Mutations in a minibinder against a DUF1465 domain-containing protein

The target is a DUF1465 domain-containing protein from an Alphaproteobacteria bacterium.

Target sequence: MGDCGKYVKRAFMDDWEQDQDVDGQPFAGVTAFARSEMFTRIYDDAMQMVRDAADYLELDGQIDRNAMPDDLAPVYACESMRLTTRLMQVSAWLLAMRAVQEGELSGNDVKGSRYRLGAAEVCLGGPVRGAGLLPAQLIDLLGTSRRLYERVARLDGLLFDDVTGDSNANPVDQHLNRLAQAFNRKEE

Starting binder sequence: MEDLLSVLINNKEVQEKKLKIIGETISDLEEMGFGEEEIEILKRLYKNTKKIAKFYKKSEDFVKKKEK

A model of the two together, with the target as the first chain:
């Protein structure tokens, strides 16, 4: 056991594999990200923010909604829908990535599916006129939820939009990847 | 006022579409047998979104009445 580990020690094979890393940079796959301490910290922090917002919506937010003046009600409806859309999109994304961490989904299962972060047309929209008159706690949550959504959107894009995982690419695959990159870069 | 009605309509349409997708996603994740606390939080958000949708419908009717 220990002697076999010495003779076939990963150190020998790791040295050769590390010397042949693509571009000399660490490989960062979706599964590796999902299993990282960085993801665990993001998950815990974000889910706590989502929990705090859910608590508001059920408690003080219900009081705020019931006391809302009629002329402010449409502004509240627009912005609270934006808030809940952001939180549900982020929560579902985080749970899907947790499923990758647990081995229930692969990164491929997420890449081309409804698990990707969505609803950018609502979630990245600016506040409607009058949003500054909404209750202060809701205004704070609207700011926090937008920043959270934007961070997750950047992660989603980095993980899924431009994958260059070349660990097993043959010449044909490398050619196709270069053509896709050239197509995406030109005309910009 | 017209701008606000247009935003109300657009947000409602996007929200209804995303509620369906999120509901399906919740069911898929629940069957995987992890994240029970987090799934419960997502269900709470889902319930609150439906409450806001009722308030949203009341607000839409209010705006439409003022235009008539």

All structures and binding effects described here are computed, and none has been measured.

1. The binder mutations Ile22Tyr/Glu24Trp/Arg44Asn are predicted to impair binding severely relative to the starting design, which remains the reference. Originally, Ile22 and Glu24 in the first helix rest against target Met88 and Arg114, while Arg44 in the second forms salt bridges with target Asp55 and Glu58. The mutant cannot be placed reliably on the target. Crowding by the aromatic rings and loss of the positive charge are both plausible causes, but the trial cannot separate them.

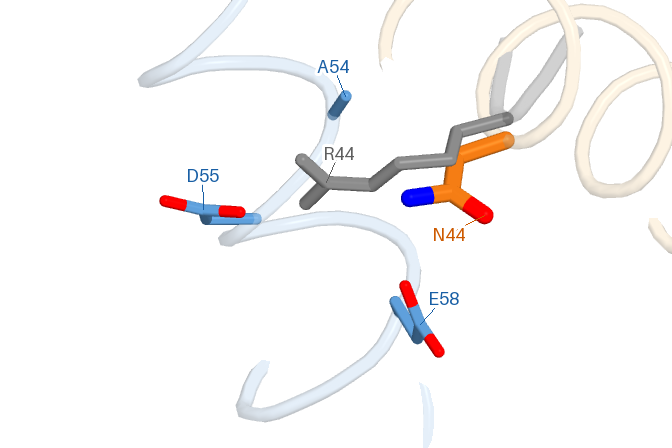
Arg44Asn near target Ala54, Asp55 and Glu58, with the old side chain in gray, the new one in orange and target residues in blue. Each close-up shows one of several predicted models, with close polar atoms joined by dashes; the discussion ignores those that don't recur across predictions.

2. Leu19Lys/Asp28Asn/Phe34Ile leaves predicted affinity essentially unchanged and is not retained. Lys19 loses the leucine's contact with target Met88, and neutral Asn28 only grazes target Arg114 and Tyr115, where aspartate made a salt bridge and a hydrogen bond. In the binder's loop, Ile34 keeps target Arg98 and Ala99 and adds Glu102 and Glu104, so gains and losses may cancel.

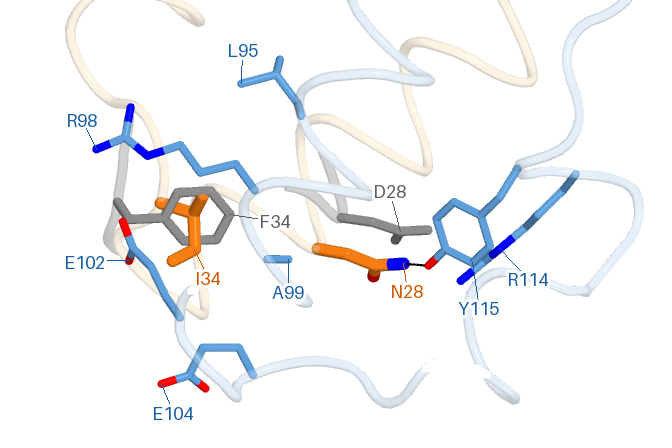
Phe34Ile and Asp28Asn with target Arg98, Ala99, Glu102, Glu104, Arg114 and Tyr115.

3. With Leu42Tyr, the modelled interface deteriorates, and the reference stands. Leucine in the second helix packs against target Met88 and Ser91. Tyrosine keeps both, reaches target Leu95 and hydrogen-bonds to the backbone of Ser91 and Ala92. However, binder Val14, Lys18 and Leu19 lose contacts, suggesting that the larger ring is accommodated at the first helix's expense.

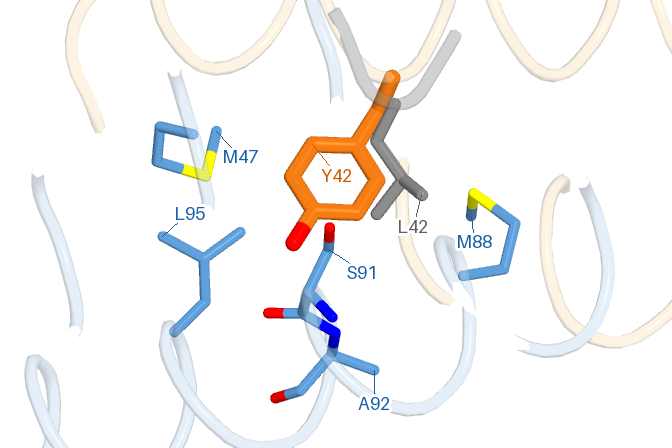
Leu42Tyr among target Met88, Ser91, Ala92 and Leu95.

4. Asn11Asp/Glu24Arg/Ser59Ile underperforms in silico and is discarded. Asp11 loses the hydrogen bond to the target's Cys78 backbone, probably because a carboxylate cannot donate one as an amide does. Arg24 leaves target Arg114, as might be expected of like charges, while Ile59 meets target Pro74 just as serine did. The individual contributions are unresolved.

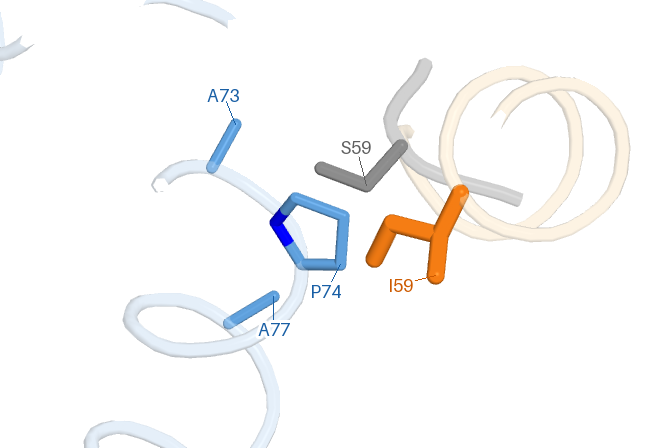
Ser59Ile beside target Ala73, Pro74 and Ala77.

5. Predicted affinity decreases sharply with Ile21Arg/Phe34Ala/Leu45Ala, so the starting design is kept. In the reference, Ile21 lies against target Arg114, Phe34 covers target Arg98 and Ala99, and Leu45 fills a hydrophobic patch formed by target Val50, Ala54, Leu87 and Met88. No dependable binding arrangement emerges for the mutant. The alanines remove much nonpolar surface and Arg21 may repel the target arginine, though no single mutation can be blamed.

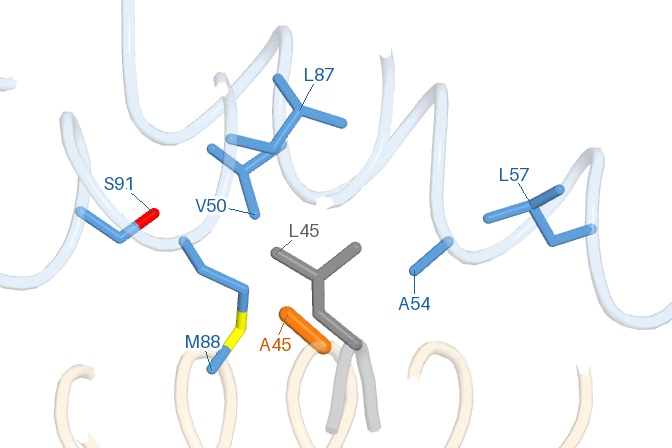
Leu45Ala with target Val50, Ala54, Leu87 and Met88.

6. Lys18Glu is predicted to improve binding and becomes the reference. Both side chains reach from the first helix to target Ala119, but glutamate also hydrogen-bonds to target Gln89. A carboxylate is a good acceptor for the glutamine amide, which plausibly explains the gain. Nearby, binder Asn11 and Lys12 gain contact with target Met81, although some second-helix contacts disappear.

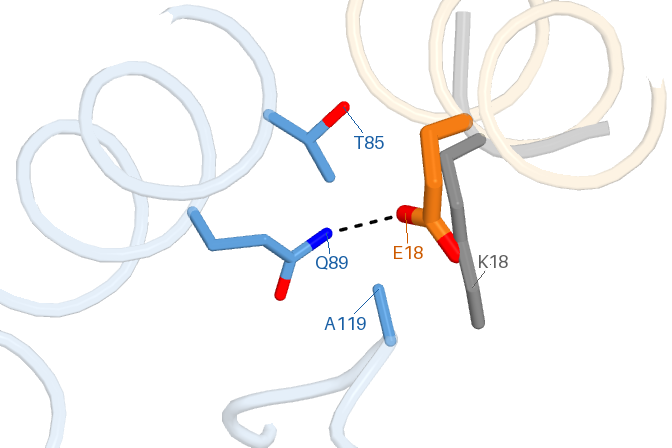
Lys18Glu with target Thr85, Gln89 and Ala119.

7. Arg44Lys comes out behind in the prediction and is dropped. Arginine forms salt bridges with target Asp55 and Glu58, whereas lysine scarcely reaches either, and binder Lys47 pairs with that glutamate instead. Positive charge alone appears insufficient: arginine's longer reach and broad guanidinium group probably let it span the acidic pair.

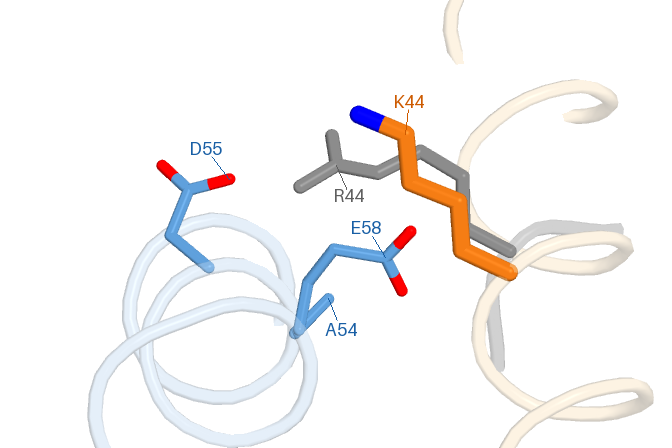
Arg44Lys facing target Ala54, Asp55 and Glu58.

8. The modelled interface improves with Phe55Gln, which is carried forward alongside Glu18. The second-helix phenylalanine lay against target Ala73, Tyr76 and Ala77, while glutamine only brushes target Arg65 and Tyr76. These contacts do not explain the gain. Removing the ring may let the helices settle differently, since binder Leu4, Tyr46 and Thr49 gain packing, although Asn11 loses its hydrogen bond.

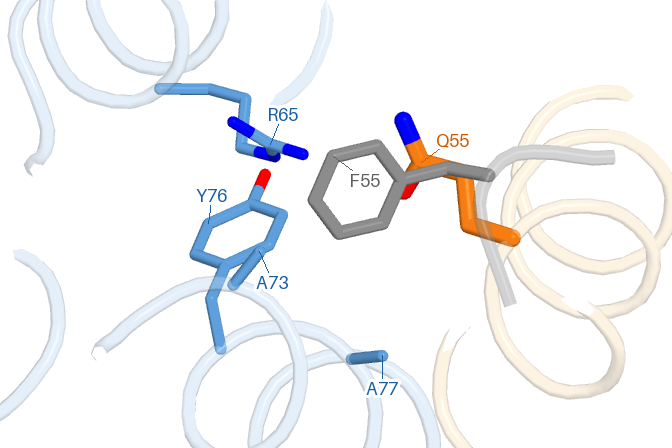
Phe55Gln near target Arg65, Ala73, Tyr76 and Ala77.

9. Asn11Ile makes no appreciable difference to predicted binding, and asparagine stays. In the current reference it touches target Val122, and isoleucine extends that contact to target Cys78 and Met81. The site seems to tolerate a nonpolar side chain without rewarding it, perhaps because binder Tyr46 and Ile52 lose packing elsewhere.

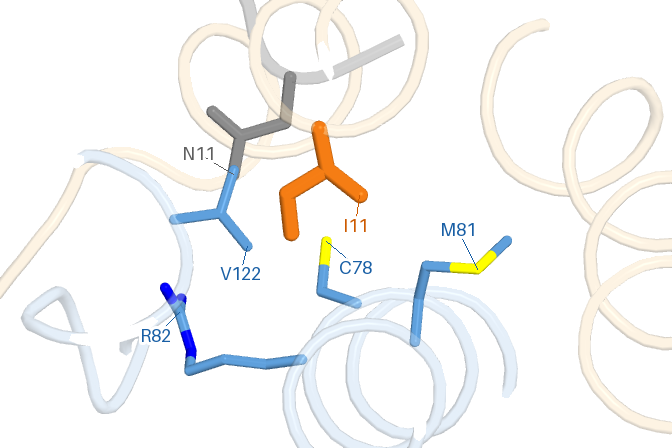
Asn11Ile with target Cys78, Met81 and Val122.

10. Leu45Ile comes out level in the prediction and is not adopted in this trial. Isoleucine preserves leucine's contacts with target Ala54, Leu87 and Met88 and adds Val50 and Thr84. The two side chains share size and hydrophobicity, and this patch apparently accepts either branching pattern.

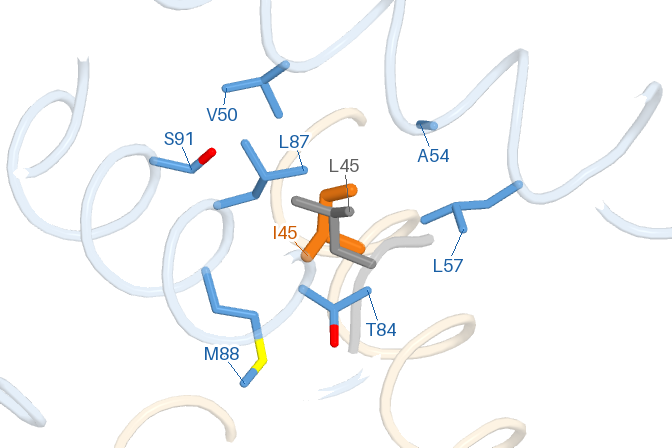
Leu45Ile among target Val50, Ala54, Thr84, Leu87 and Met88.

11. Gln15Arg/Tyr46Phe/Ser59Pro is predicted to impair binding, leaving the reference in place. Arg15 still meets target Met81, but Phe46 largely withdraws from target Met88 and Pro59 leaves target Pro74. The binder shifts, and its Leu4 loses target Pro74, Cys78 and Val128. Proline lacks the backbone NH that a helix needs and may distort this end, although its effect is not isolated.

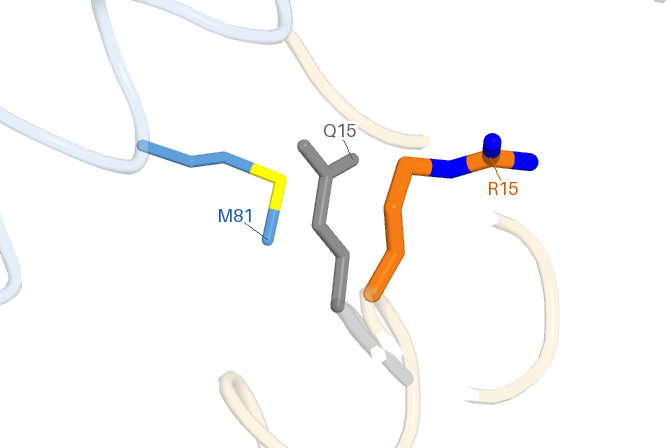
Gln15Arg beside target Met81, with the earlier binder superimposed on the new pose.

12. Leu45Ile/Tyr56Ala/Phe62Tyr outperforms the reference in silico and replaces it. Ile45 adds target Val50 to its hydrophobic contacts. Ala56 retains target Met81 but gives up the tyrosine's contacts with Ala77 and Cys78, while binder Leu8 reaches target Ala77 and Asn11 regains its bond to the Cys78 backbone. Tyr62 stays on target Pro74 and adds a hydrogen bond to target Asp71, which phenylalanine's ring cannot supply. Since Leu45Ile alone was neutral, the gain may come from the room made at position 56, the new hydroxyl at 62 or the combination.

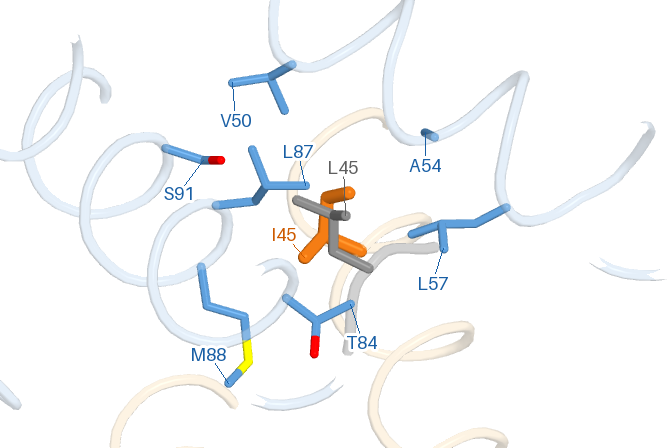
Leu45Ile with target Val50, Ala54, Leu87 and Met88.

13. Predicted affinity holds steady with Val7Gln, which is not kept. Valine, early in the first helix, contacts target Cys78 and Val128. Glutamine retains Val128 and exchanges the cysteine contact for a hydrogen bond to target Arg82, apparently an even trade.

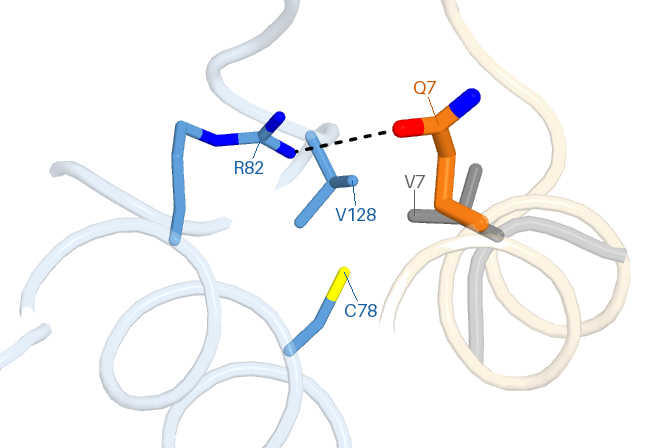
Val7Gln near target Cys78, Arg82 and Val128.

14. Under Glu18Ile the modelled interface deteriorates, so glutamate remains. Isoleucine cannot hydrogen-bond to target Gln89 and moves from target Ala119 to Met81 and Val122. The binder changes position, pulling its Leu4 off target Pro74, Val75 and Val128. Together with Lys18Glu, this suggests that an acceptor for Gln89 helps hold the first helix in register.

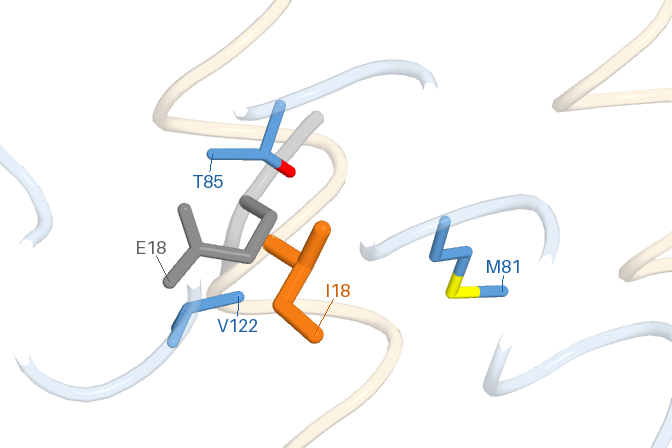
Glu18Ile with target Met81, Thr85 and Val122, the earlier binder being overlaid on the new pose.

15. Val14Asp decreases predicted affinity and is set aside. Both residues lie against target Val122, so the local contacts say little. The likely cost is placing a carboxylate against a nonpolar side chain with no compensating partner. Binder Leu8 also loses target Ala77.

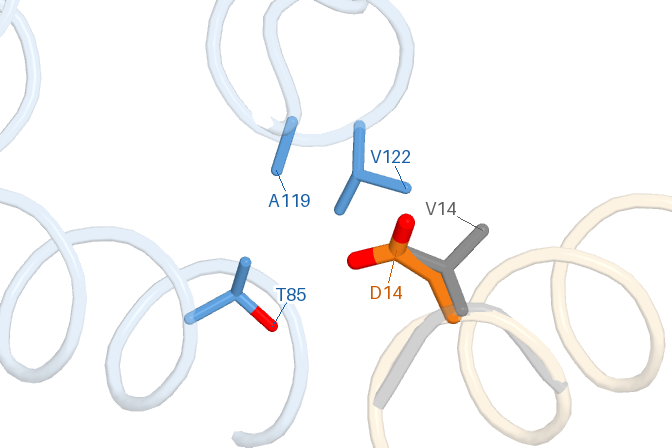
Val14Asp near target Thr85, Ala119 and Val122.

16. Asn10His performs like the reference in silico and is not taken forward. Both side chains merely skim target Glu121 and Val122, consistent with a peripheral position that contributes little.

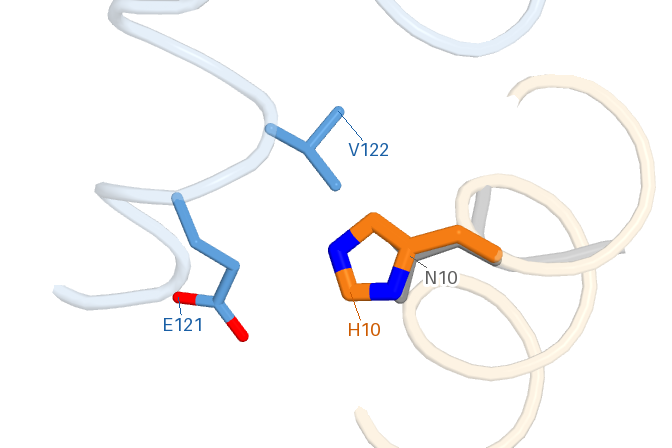
Asn10His beside target Glu121 and Val122.

17. Met1Gln has no evident effect on predicted binding, and the reference is unchanged. Neither residue at the binder's amino terminus makes lasting contact with the target, which probably explains the indifference.

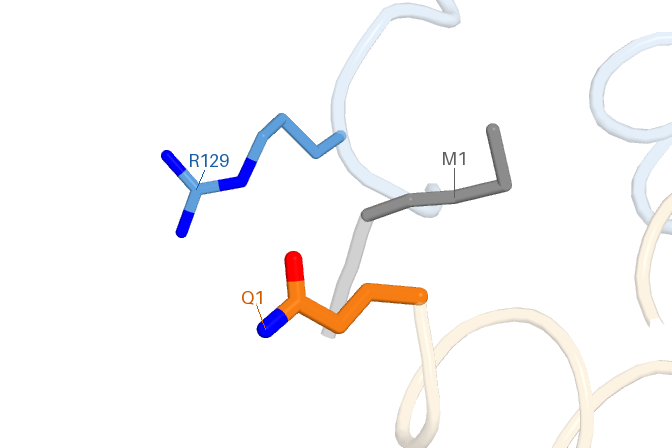
Met1Gln with target Arg129.

18. With Val7Gln/Val14Ile/Lys58Glu, the modelled interface is about as good as before, and the reference is retained. Gln7 again hydrogen-bonds to target Arg82, and Ile14 keeps a nonpolar contact with target Val122 while reaching Glu121. Binder Glu58 forms a salt bridge with target Arg65, where lysine had no stable partner. These additions bring no net predicted gain, possibly because polar pairs at the interface's edge compete with water.

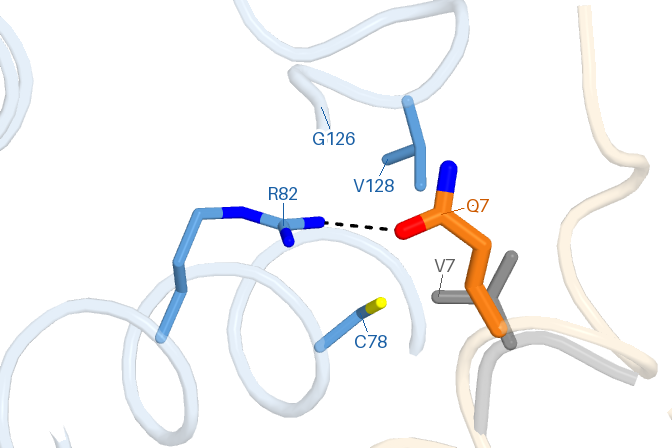
Val7Gln with target Cys78, Arg82 and Val128.

The best design is the reference established in trial 12. It carries Lys18Glu/Leu45Ile/Phe55Gln/Tyr56Ala/Phe62Tyr and comes out far ahead of the start in the prediction, with a confidently modelled interface.

Final binder sequence: MEDLLSVLINNKEVQEKELKIIGETISDLEEMGFGEEEIEILKRIYKNTKKIAKQAKKSEDYVKKKEK

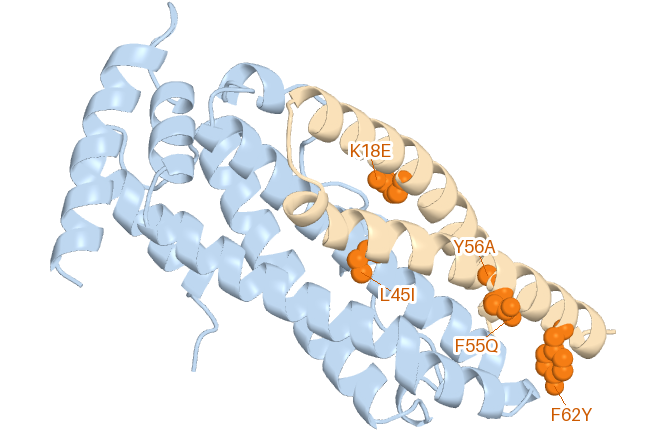
The final complex, with the target in pale blue, the binder in pale orange and side chains that differ from the start as orange spheres.

The predictions favor a binder that covers the target's hydrophobic surface with aliphatic side chains and anchors them with well-placed polar groups. On the second helix, this means leucine or isoleucine at position 45 against target Val50, Ala54, Leu87 and Met88, leucine at 42, and arginine at 44 for target Asp55 and Glu58. Glutamine is preferred to phenylalanine at 55, while Ala56 and Tyr62 are supported only in combination. On the first helix, the predictions favor glutamate at 18 for target Gln89 and a nonpolar residue at 14 against target Val122. Binder positions 1, 7 and 10 tolerate the replacements tried.

The single mutations to avoid are tyrosine at 42, lysine at 44, isoleucine at 18 and aspartate at 14. Combined mutations also cast doubt, less conclusively, on alanine at 34 or 45, proline at 59, aspartate at 11, large aromatics at 22 and 24, and arginine facing target Arg114. Additional contacts do not by themselves raise predicted affinity, particularly when a bulky residue on one helix appears to unseat the other.